Substitutions in an antibody Fv designed against a Vibrio protein

A largely helical surface that mixes exposed aromatic and aliphatic side chains with scattered charges asks a binder to bury hydrocarbon without stranding polar groups away from water. Such a site, on ABC-three component system middle component 6 from Vibrio, was the target of an antibody Fv. All structures and binding effects described here were computed, and none was measured.

Target sequence: MIISNYQSQKLSLIVIGANILNIIKNNKNICPLTVFNLYRENFDEITFTYFSYGLDWLFICGAIDIDEFGNIKNAVS

Starting design: VH: QVQLVQSGAEVKKPGSSVKVSCRASGGTFSDSEYSWVRQAPGQGLEWMGGINLIFDKIHYAQKFQGRVTITADASTSTAYMELSSLRSEDTAVYYCARLELIIIPELHSPTLVMDYWGQGTLVTVSS VL: AIRMTQSPSSVSASVGDRVTITCRASQSVSNRLAWYQQKPGKAPKLLIYSASYLQSGVPSRFSGSGSGTDFTLTISSLQPEDFATYYCQQSLRSPSTFGPGTKVDIK

Structure prediction before any mutation:
């Protein structure tokens, strides 16, 4: 593991997370695949792997949640 | 390199409030998440809530919802936790912790860990 | 909230002994499990993250294993400085929750 590689990955995930939150703000009750497709339509090209990392980060820090239908929503702050 | 320094011990009466500060140094304050964890005498660790400054999100454990308020002041690099309507069972050491994002290449998943902890603040609620 | 349990609640062991501590979650937490060491009067210290990864600066006698609901922290040869209480923590779902702790006393 290289320190500079870690810093670059973290910065990329911050941008990805912010972009995902923007999509979710404008598109309620959509599933992760739909979020990924909207991401690719509206932002720079991204691998599914890095998109998934961003989505996972938002989930583990409590910024998003998953409802009983598998749809993504903003968590209550 | 990251250091968290908390405000000093406090003695409070039941029904009052306490506000504990956690000043961060040695890193960028606004690109992290800070959690508050308490520990009653002889007891385990209990997560109270946290503030994610990156995504501007605050979340609380349900047990404390309505009594705890977590805030941050970027100009002073300080996170705060305020607990209201104090009871004797709120006597505890209150810790702030900074969460670090760790990316594990083999697992292709990020994780958050409490890598930096403040020294703790003893709050005593005397009945 | 995901309930975490630990076993045993305490253990007394001799220097050089192998000590095993288990942690169980009420539902799957995947690999999002961390272990912390806490000495009296001190803040907790991160030992293991993502179930099995050793934090920088932690002696190799510490190891972690497990996934899903069942996790183990092992100290392969107990040292005097390992006298402490050990906590597991899940970080998959908010609210993040800690196990109740396992106190390790050296005989």
């Amino acid at each position: 593991m290289i320190i500079s590689n870690y810093q670059s990955q973290k910065l990329s995930l911050i941008v990805i997370g912010a972009n995902i939150l923007n999509i979710i703000k404008n598109n309620k009750n959509i599933c992760p695949l739909t979020v990924f497709n909207l991401y690719r339509e509206n932002f720079d090209e991204i691998t599914f792997t890095y998109f998934s990392y961003g989505l996972d980060w938002l989930f583990i820090c409590g910024a998003i949640d998953i409802d009983e239908f598998g749809n993504i929503k903003n968590a209550v702050s | 390199q990251v250091q968290l320094v908390q405000s000093g011990a406090e003695v409070k009466k039941p029904g009052s409030s306490v506000k504990v500060s956690c000043r961060a140094s040695g890193g960028t304050f606004s690109d992290s998440e800070y959690s508050w964890v308490r520990q009653a005498p002889g007891q385990g660790l209990e997560w109270m809530g946290g503030i994610n400054l990156i995504f501007d999100k605050i979340h609380y454990a349900q047990k404390f919802q309505g009594r705890v308020t977590i805030t941050a002041d970027a100009s002073t690099s300080t996170a705060y936790m305020e607990l209201s309507s104090l009871r004797s069972e709120d006597t505890a050491v209150y810790y702030c912790a900074r969460l670090e994002l760790i990316i594990i290449p083999e697992l292709h998943s990020p994780t958050l860990v409490m890598d930096y902890w403040g020294q703790g603040t003893l709050v005593t609620v005397s009945s | 909230a995901i309930r975490m349990t630990q076993s045993p609640s305490s253990v007394s062991a001799s220097v050089g002994d192998r000590v095993t501590i288990t942690c169980r979650a009420s539902q799957s937490v995947s690999n999002r499990l961390a272990w912390y060491q806490q000495k009296p009067g001190k803040a907790p210290k991160l030992l293991i993250y993502s179930a099995s990864y050793l934090q920088s600066g932690v002696p190799s006698r510490f190891s972690g294993s497990g996934s899903g609901t069942d996790f183990t922290l092992t100290i392969s040869s107990l040292q005097p400085e390992d006298f402490a209480t050990y906590y597991c923590q899940q970080s998959l779902r908010s609210p993040s929750t800690f196990g109740p702790g396992t106190k390790v006393d050296i005989k």

Binder residues are marked VH or VL and numbered sequentially along each chain; unmarked residues belong to the target. Each design was made from, and compared with, the incumbent, the best design up to that point.

VH Ile103His, in CDR-H3, was predicted to destabilize the complex. The isoleucine had rested against Gln9 and Leu13, whereas the variant could not be placed reliably on the target. A polar imidazole was probably a poorer partner for the hydrocarbon of Leu13.

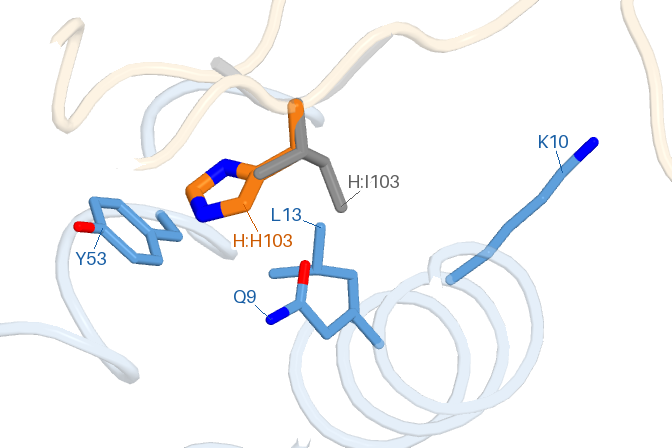
VH Ile103His beside Gln9, Leu13 and Tyr53, with the old side chain gray, the new one orange and target residues blue. The close-ups each come from a single predicted structure, whose polar contacts are dashed; some don't hold up in repeat predictions, and the text doesn't count them.

With VH Phe55Leu, VH Ile103Arg and VH Thr111Ser together, the modelled interface deteriorated, and no dependable binding geometry emerged. The CDR-H2 phenylalanine had lain among Gly17, Leu21, Trp57, Leu58 and Cys61, while the threonine only grazed Ile60. Underfilling that hydrophobic patch or bringing charge near Leu13 could each have been responsible.

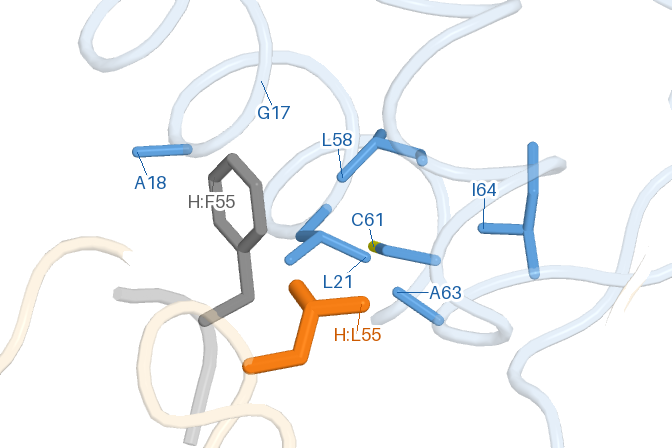
VH Phe55Leu, superimposed on the earlier design's pose, with Gly17, Leu21, Leu58 and Cys61.

VH Ile58Thr left predicted stability essentially unchanged and was not retained. This CDR-H2 position gave up only a marginal contact with Ser77. Elsewhere, VH Asp31 formed a salt bridge with Lys10 and VH Asn52 met Cys61, while VH Leu112 parted from Trp57 and VL Arg93 from Asp65.

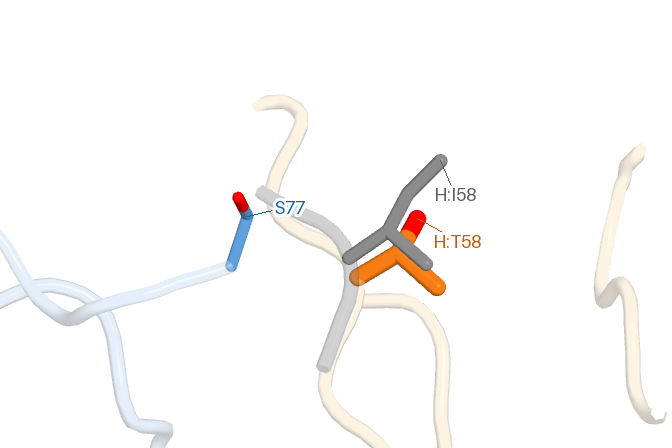
VH Ile58Thr with Ser77 of the target.

The combination of VH Ile103Tyr, VL Arg32Ile and VL Arg93Phe was predicted to destabilize the complex. It replaced the isoleucine against Gln9 and Leu13, an arginine skirting Asp56 and Ile60, and another that lay on Phe59 and paired with Asp65. The variant's placement was uncertain, and no single substitution could be blamed.

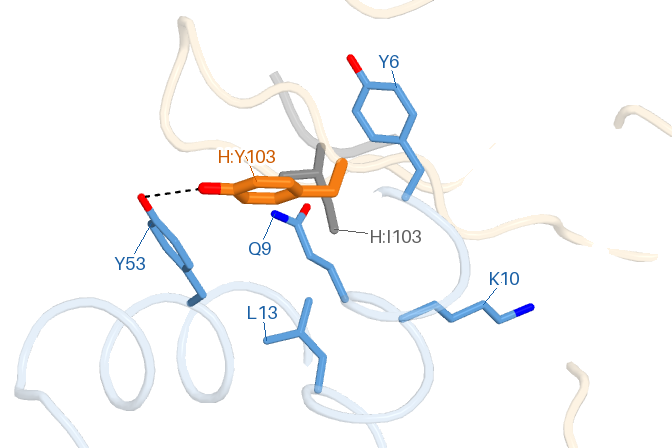
VH Ile103Tyr with Tyr6, Gln9, Leu13 and Tyr53.

VH Thr111Tyr caused the modelled interface to deteriorate. The threonine had scarcely reached Ile60, yet with tyrosine the Fv found no well-defined position. The large ring may have disturbed CDR-H3, although the contacts did not establish this.

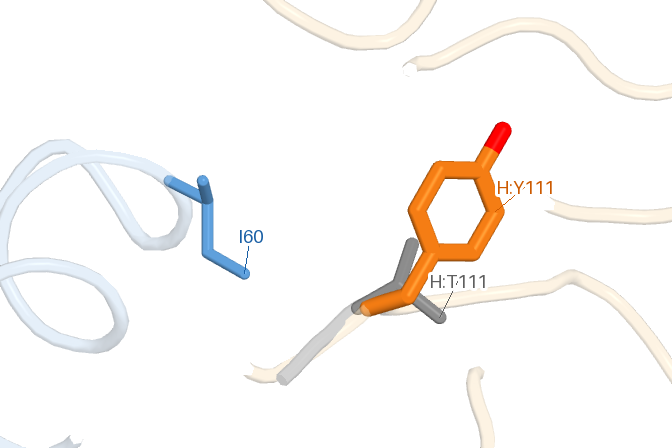
VH Thr111Tyr beside Ile60.

VH Lys57Met made little difference to the modelled interface, so the incumbent stood. Lysine had contacted Ala63, and methionine reached Cys61 and Val76 as well. The bridge from VH Asp31 to Lys10 appeared, but VH Leu112 lost Trp57. Wider contact from CDR-H2 thus brought no clear net benefit.

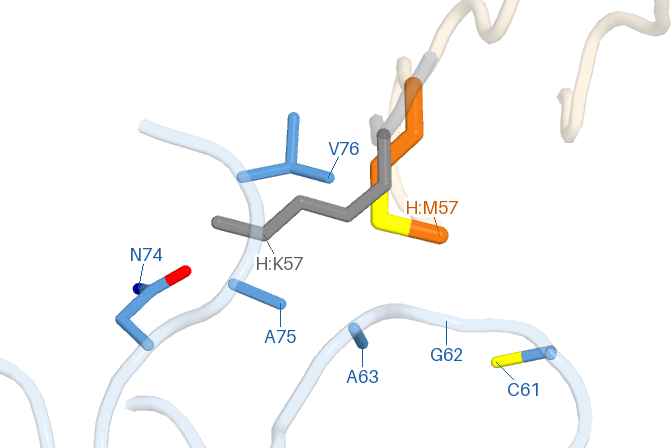
VH Lys57Met with Cys61, Ala63 and Val76.

For VH Leu112Trp, the prediction was a destabilized complex. This CDR-H3 leucine had fitted against Trp57, Ile60 and Cys61, where an indole was plausibly too bulky. No trustworthy arrangement of the variant was available to confirm such crowding.

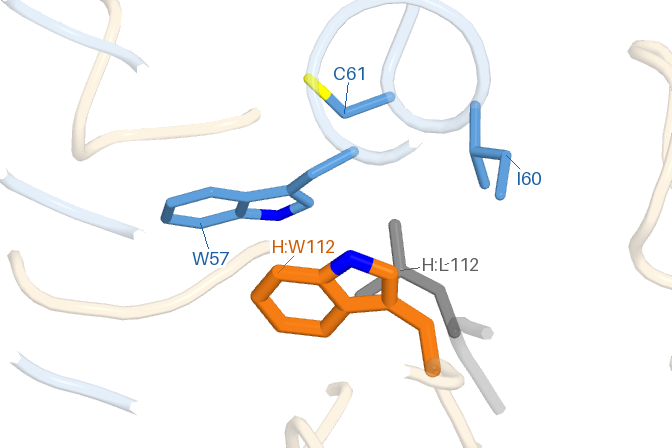
VH Leu112Trp with Trp57, Ile60 and Cys61.

VL Arg93Lys, in CDR-L3, was predicted to be roughly neutral and was not kept. Lysine preserved the charge but held neither Phe59 nor Asp65, and VH Leu112 again left Trp57. The arginine's salt bridge therefore seemed to contribute little, as is common for ion pairs near solvent.

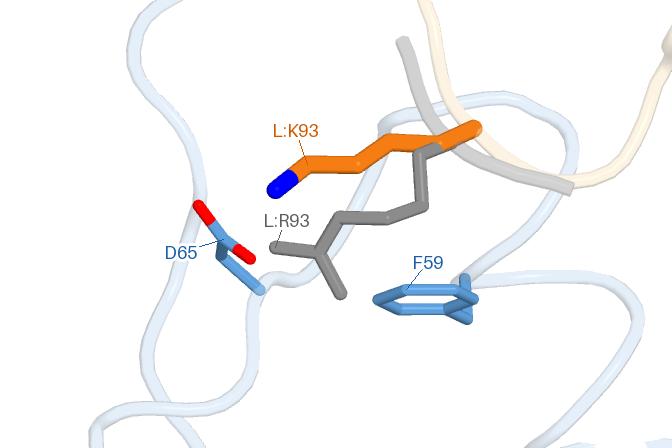
VL Arg93Lys with Phe59 and Asp65.

After VH Ser109Ala the modelled interface was about as good as before, and the incumbent remained. Both side chains merely brushed Tyr53, suggesting that this CDR-H3 hydroxyl was dispensable. The bridge between VL Arg93 and Asp65 again disappeared without evident cost.

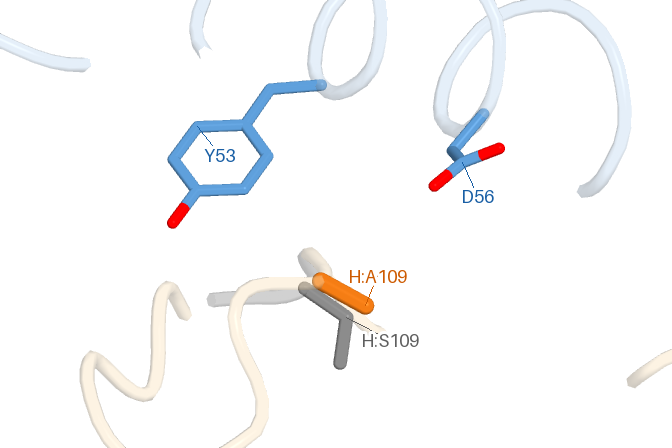
VH Ser109Ala with Tyr53 and Asp56.

VL Arg32Tyr was predicted to stabilize the complex and became the incumbent. Where the CDR-L1 arginine had only skimmed Asp56 and Ile60, tyrosine settled against Ile60. An aromatic face probably covered this aliphatic side chain better than a flexible, charged group. VH Lys57 also gained a hydrogen bond to Asn74.

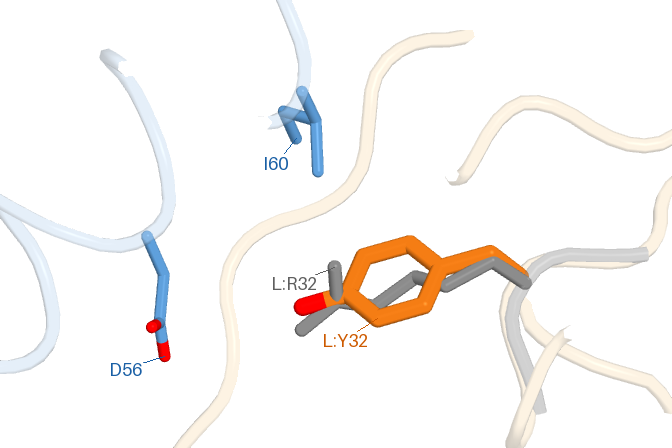
VL Arg32Tyr with Asp56 and Ile60.

VH Thr111Ile had no appreciable predicted effect and was set aside. Isoleucine stayed at the fringe of Ile60, as threonine had, and the bond from VH Lys57 to Asn74 was lost. Taken with the tyrosine variant here, this suggested that a compact, branched shape mattered more than polarity.

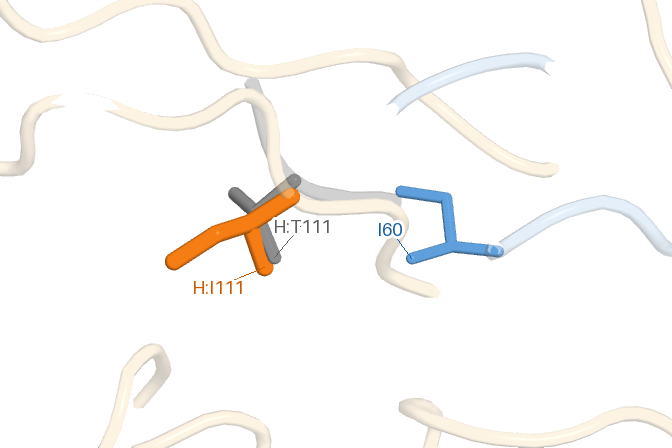
VH Thr111Ile beside Ile60.

With VH Pro110Thr, the modelled interface improved, and the substitution was carried forward. Proline had lain against Tyr53, Asp56 and Trp57. Threonine kept Tyr53 and hydrogen-bonded to Asp56 through both backbone and side chain. Proline has neither an amide hydrogen nor a hydroxyl to offer a carboxylate, which likely explained the gain, even though VL Arg93 drew away from Phe59.

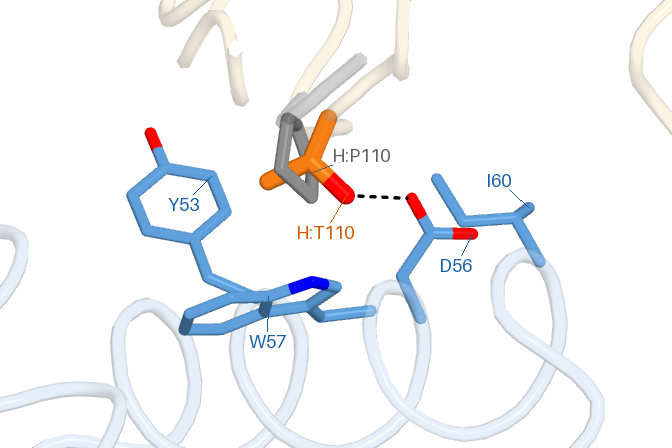
VH Pro110Thr with Tyr53, Asp56 and Trp57.

VH Lys57Val was predicted to stabilize the complex and entered the incumbent. Valine retained Ala63 but lacked the hydrogen bond that lysine was by then making to the Ala75 backbone. VH Phe55 also lost Cys61, and VH His59 its bond to the Gly62 backbone, so the contacts did not explain the gain. Since methionine had been neutral in an earlier background, a short, branched shape may have mattered more than removal of charge.

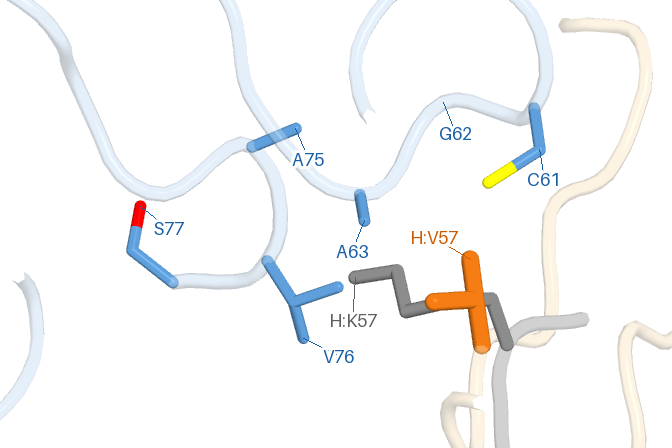
VH Lys57Val with Ala63, Ala75 and Val76.

When VH Asp31Ser, VH Phe55Ile and VL Arg93His were combined, the modelled interface deteriorated sharply, leaving no credible placement. The aspartate had lightly touched Lys10 and Ile14, the phenylalanine had covered Gly17, Leu21, Trp57 and Leu58, and the arginine had paired with Asp65. Loss of the phenyl ring was a likely cause, but it was never tested alone.

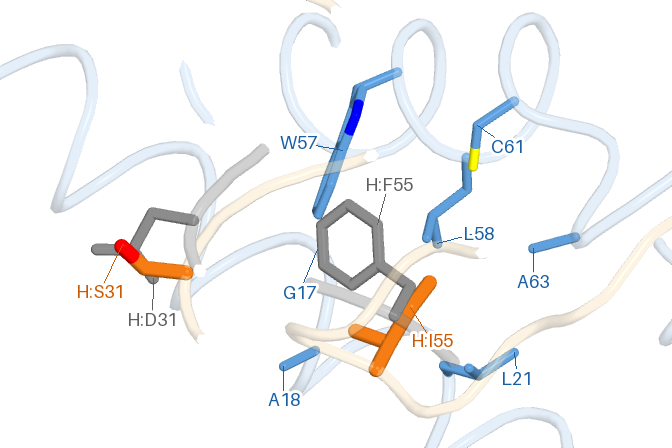
VH Phe55Ile and VH Asp31Ser, with Gly17, Leu21, Trp57 and Leu58.

VH Leu99Gly was predicted to destabilize the complex severely. The leucine had made no persistent contact with the target, yet without it the binding geometry became indeterminate. The effect was presumably indirect: glycine adds backbone freedom and may have deprived CDR-H3 of internal support.

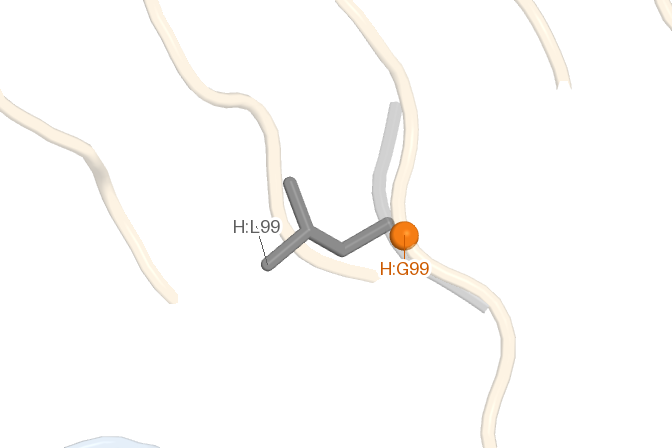
VH Leu99Gly, with no target residue near enough to be drawn.

With VH Ile54Val, VH His108Asp and VL Ser91Ala, the modelled interface improved, and all three were kept. Valine preserved the packing against Ile14 and Trp57, aspartate grazed Thr49 as well as the Tyr53 that histidine had brushed, and alanine, like serine, hardly met Ile60. Elsewhere, VH Asp31 in CDR-H1 lay against Lys10 and formed a salt bridge with it, and VH Asn52 met Cys61. The smaller side chains may have let the Fv seat more closely, but none could be credited individually.

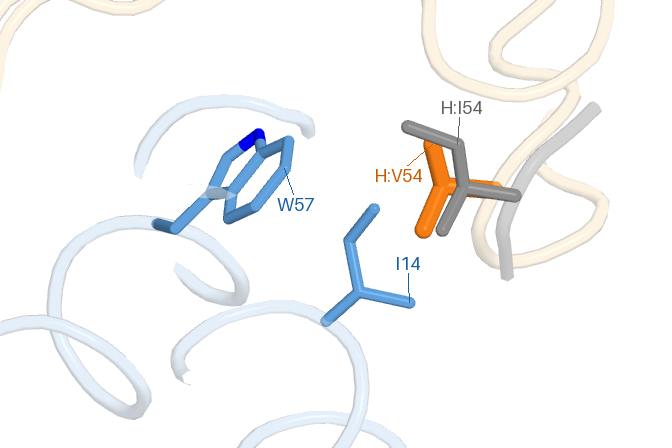
VH Ile54Val with Ile14 and Trp57.

This last design was the best overall, with a confidently modelled interface far improved over the starting one. It carried VH Ile54Val, VH Lys57Val, VH His108Asp, VH Pro110Thr, VL Arg32Tyr and VL Ser91Ala.

Final design: VH: QVQLVQSGAEVKKPGSSVKVSCRASGGTFSDSEYSWVRQAPGQGLEWMGGINLVFDVIHYAQKFQGRVTITADASTSTAYMELSSLRSEDTAVYYCARLELIIIPELDSTTLVMDYWGQGTLVTVSS VL: AIRMTQSPSSVSASVGDRVTITCRASQSVSNYLAWYQQKPGKAPKLLIYSASYLQSGVPSRFSGSGSGTDFTLTISSLQPEDFATYYCQQALRSPSTFGPGTKVDIK

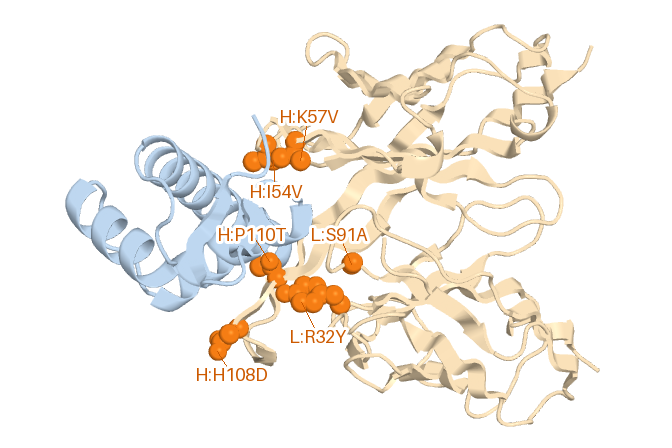
The final complex, with the target pale blue, the binder pale orange and side chains that differ from the start as orange spheres.

For this target, the predictions favored closely fitted hydrophobic contact around Trp57, supplied by VH Val54, VH Phe55, VH Leu101 and VH Leu112. Around that center they favored aliphatic VH Ile103 against Leu13, compact VH Val57 against Ala63 and aromatic VL Tyr32 against Ile60, with VL Leu92 covering Phe59. Among polar interactions, the best supported was hydrogen bonding from VH Thr110 to Asp56, whose backbone component persisted in the final model. VH Asp31 paired with Lys10 and VH Glu100 bonded to Tyr6, though neither was tested alone, while the bridge to Asp65 appeared optional.

The predictions disfavored large rings in place of VH Thr111 or VH Leu112, histidine in place of VH Ile103 and, on the evidence of combined substitutions only, aliphatic replacements for VH Phe55. They also weighed heavily against glycine at VH Leu99, a position that mattered without steadily touching the target.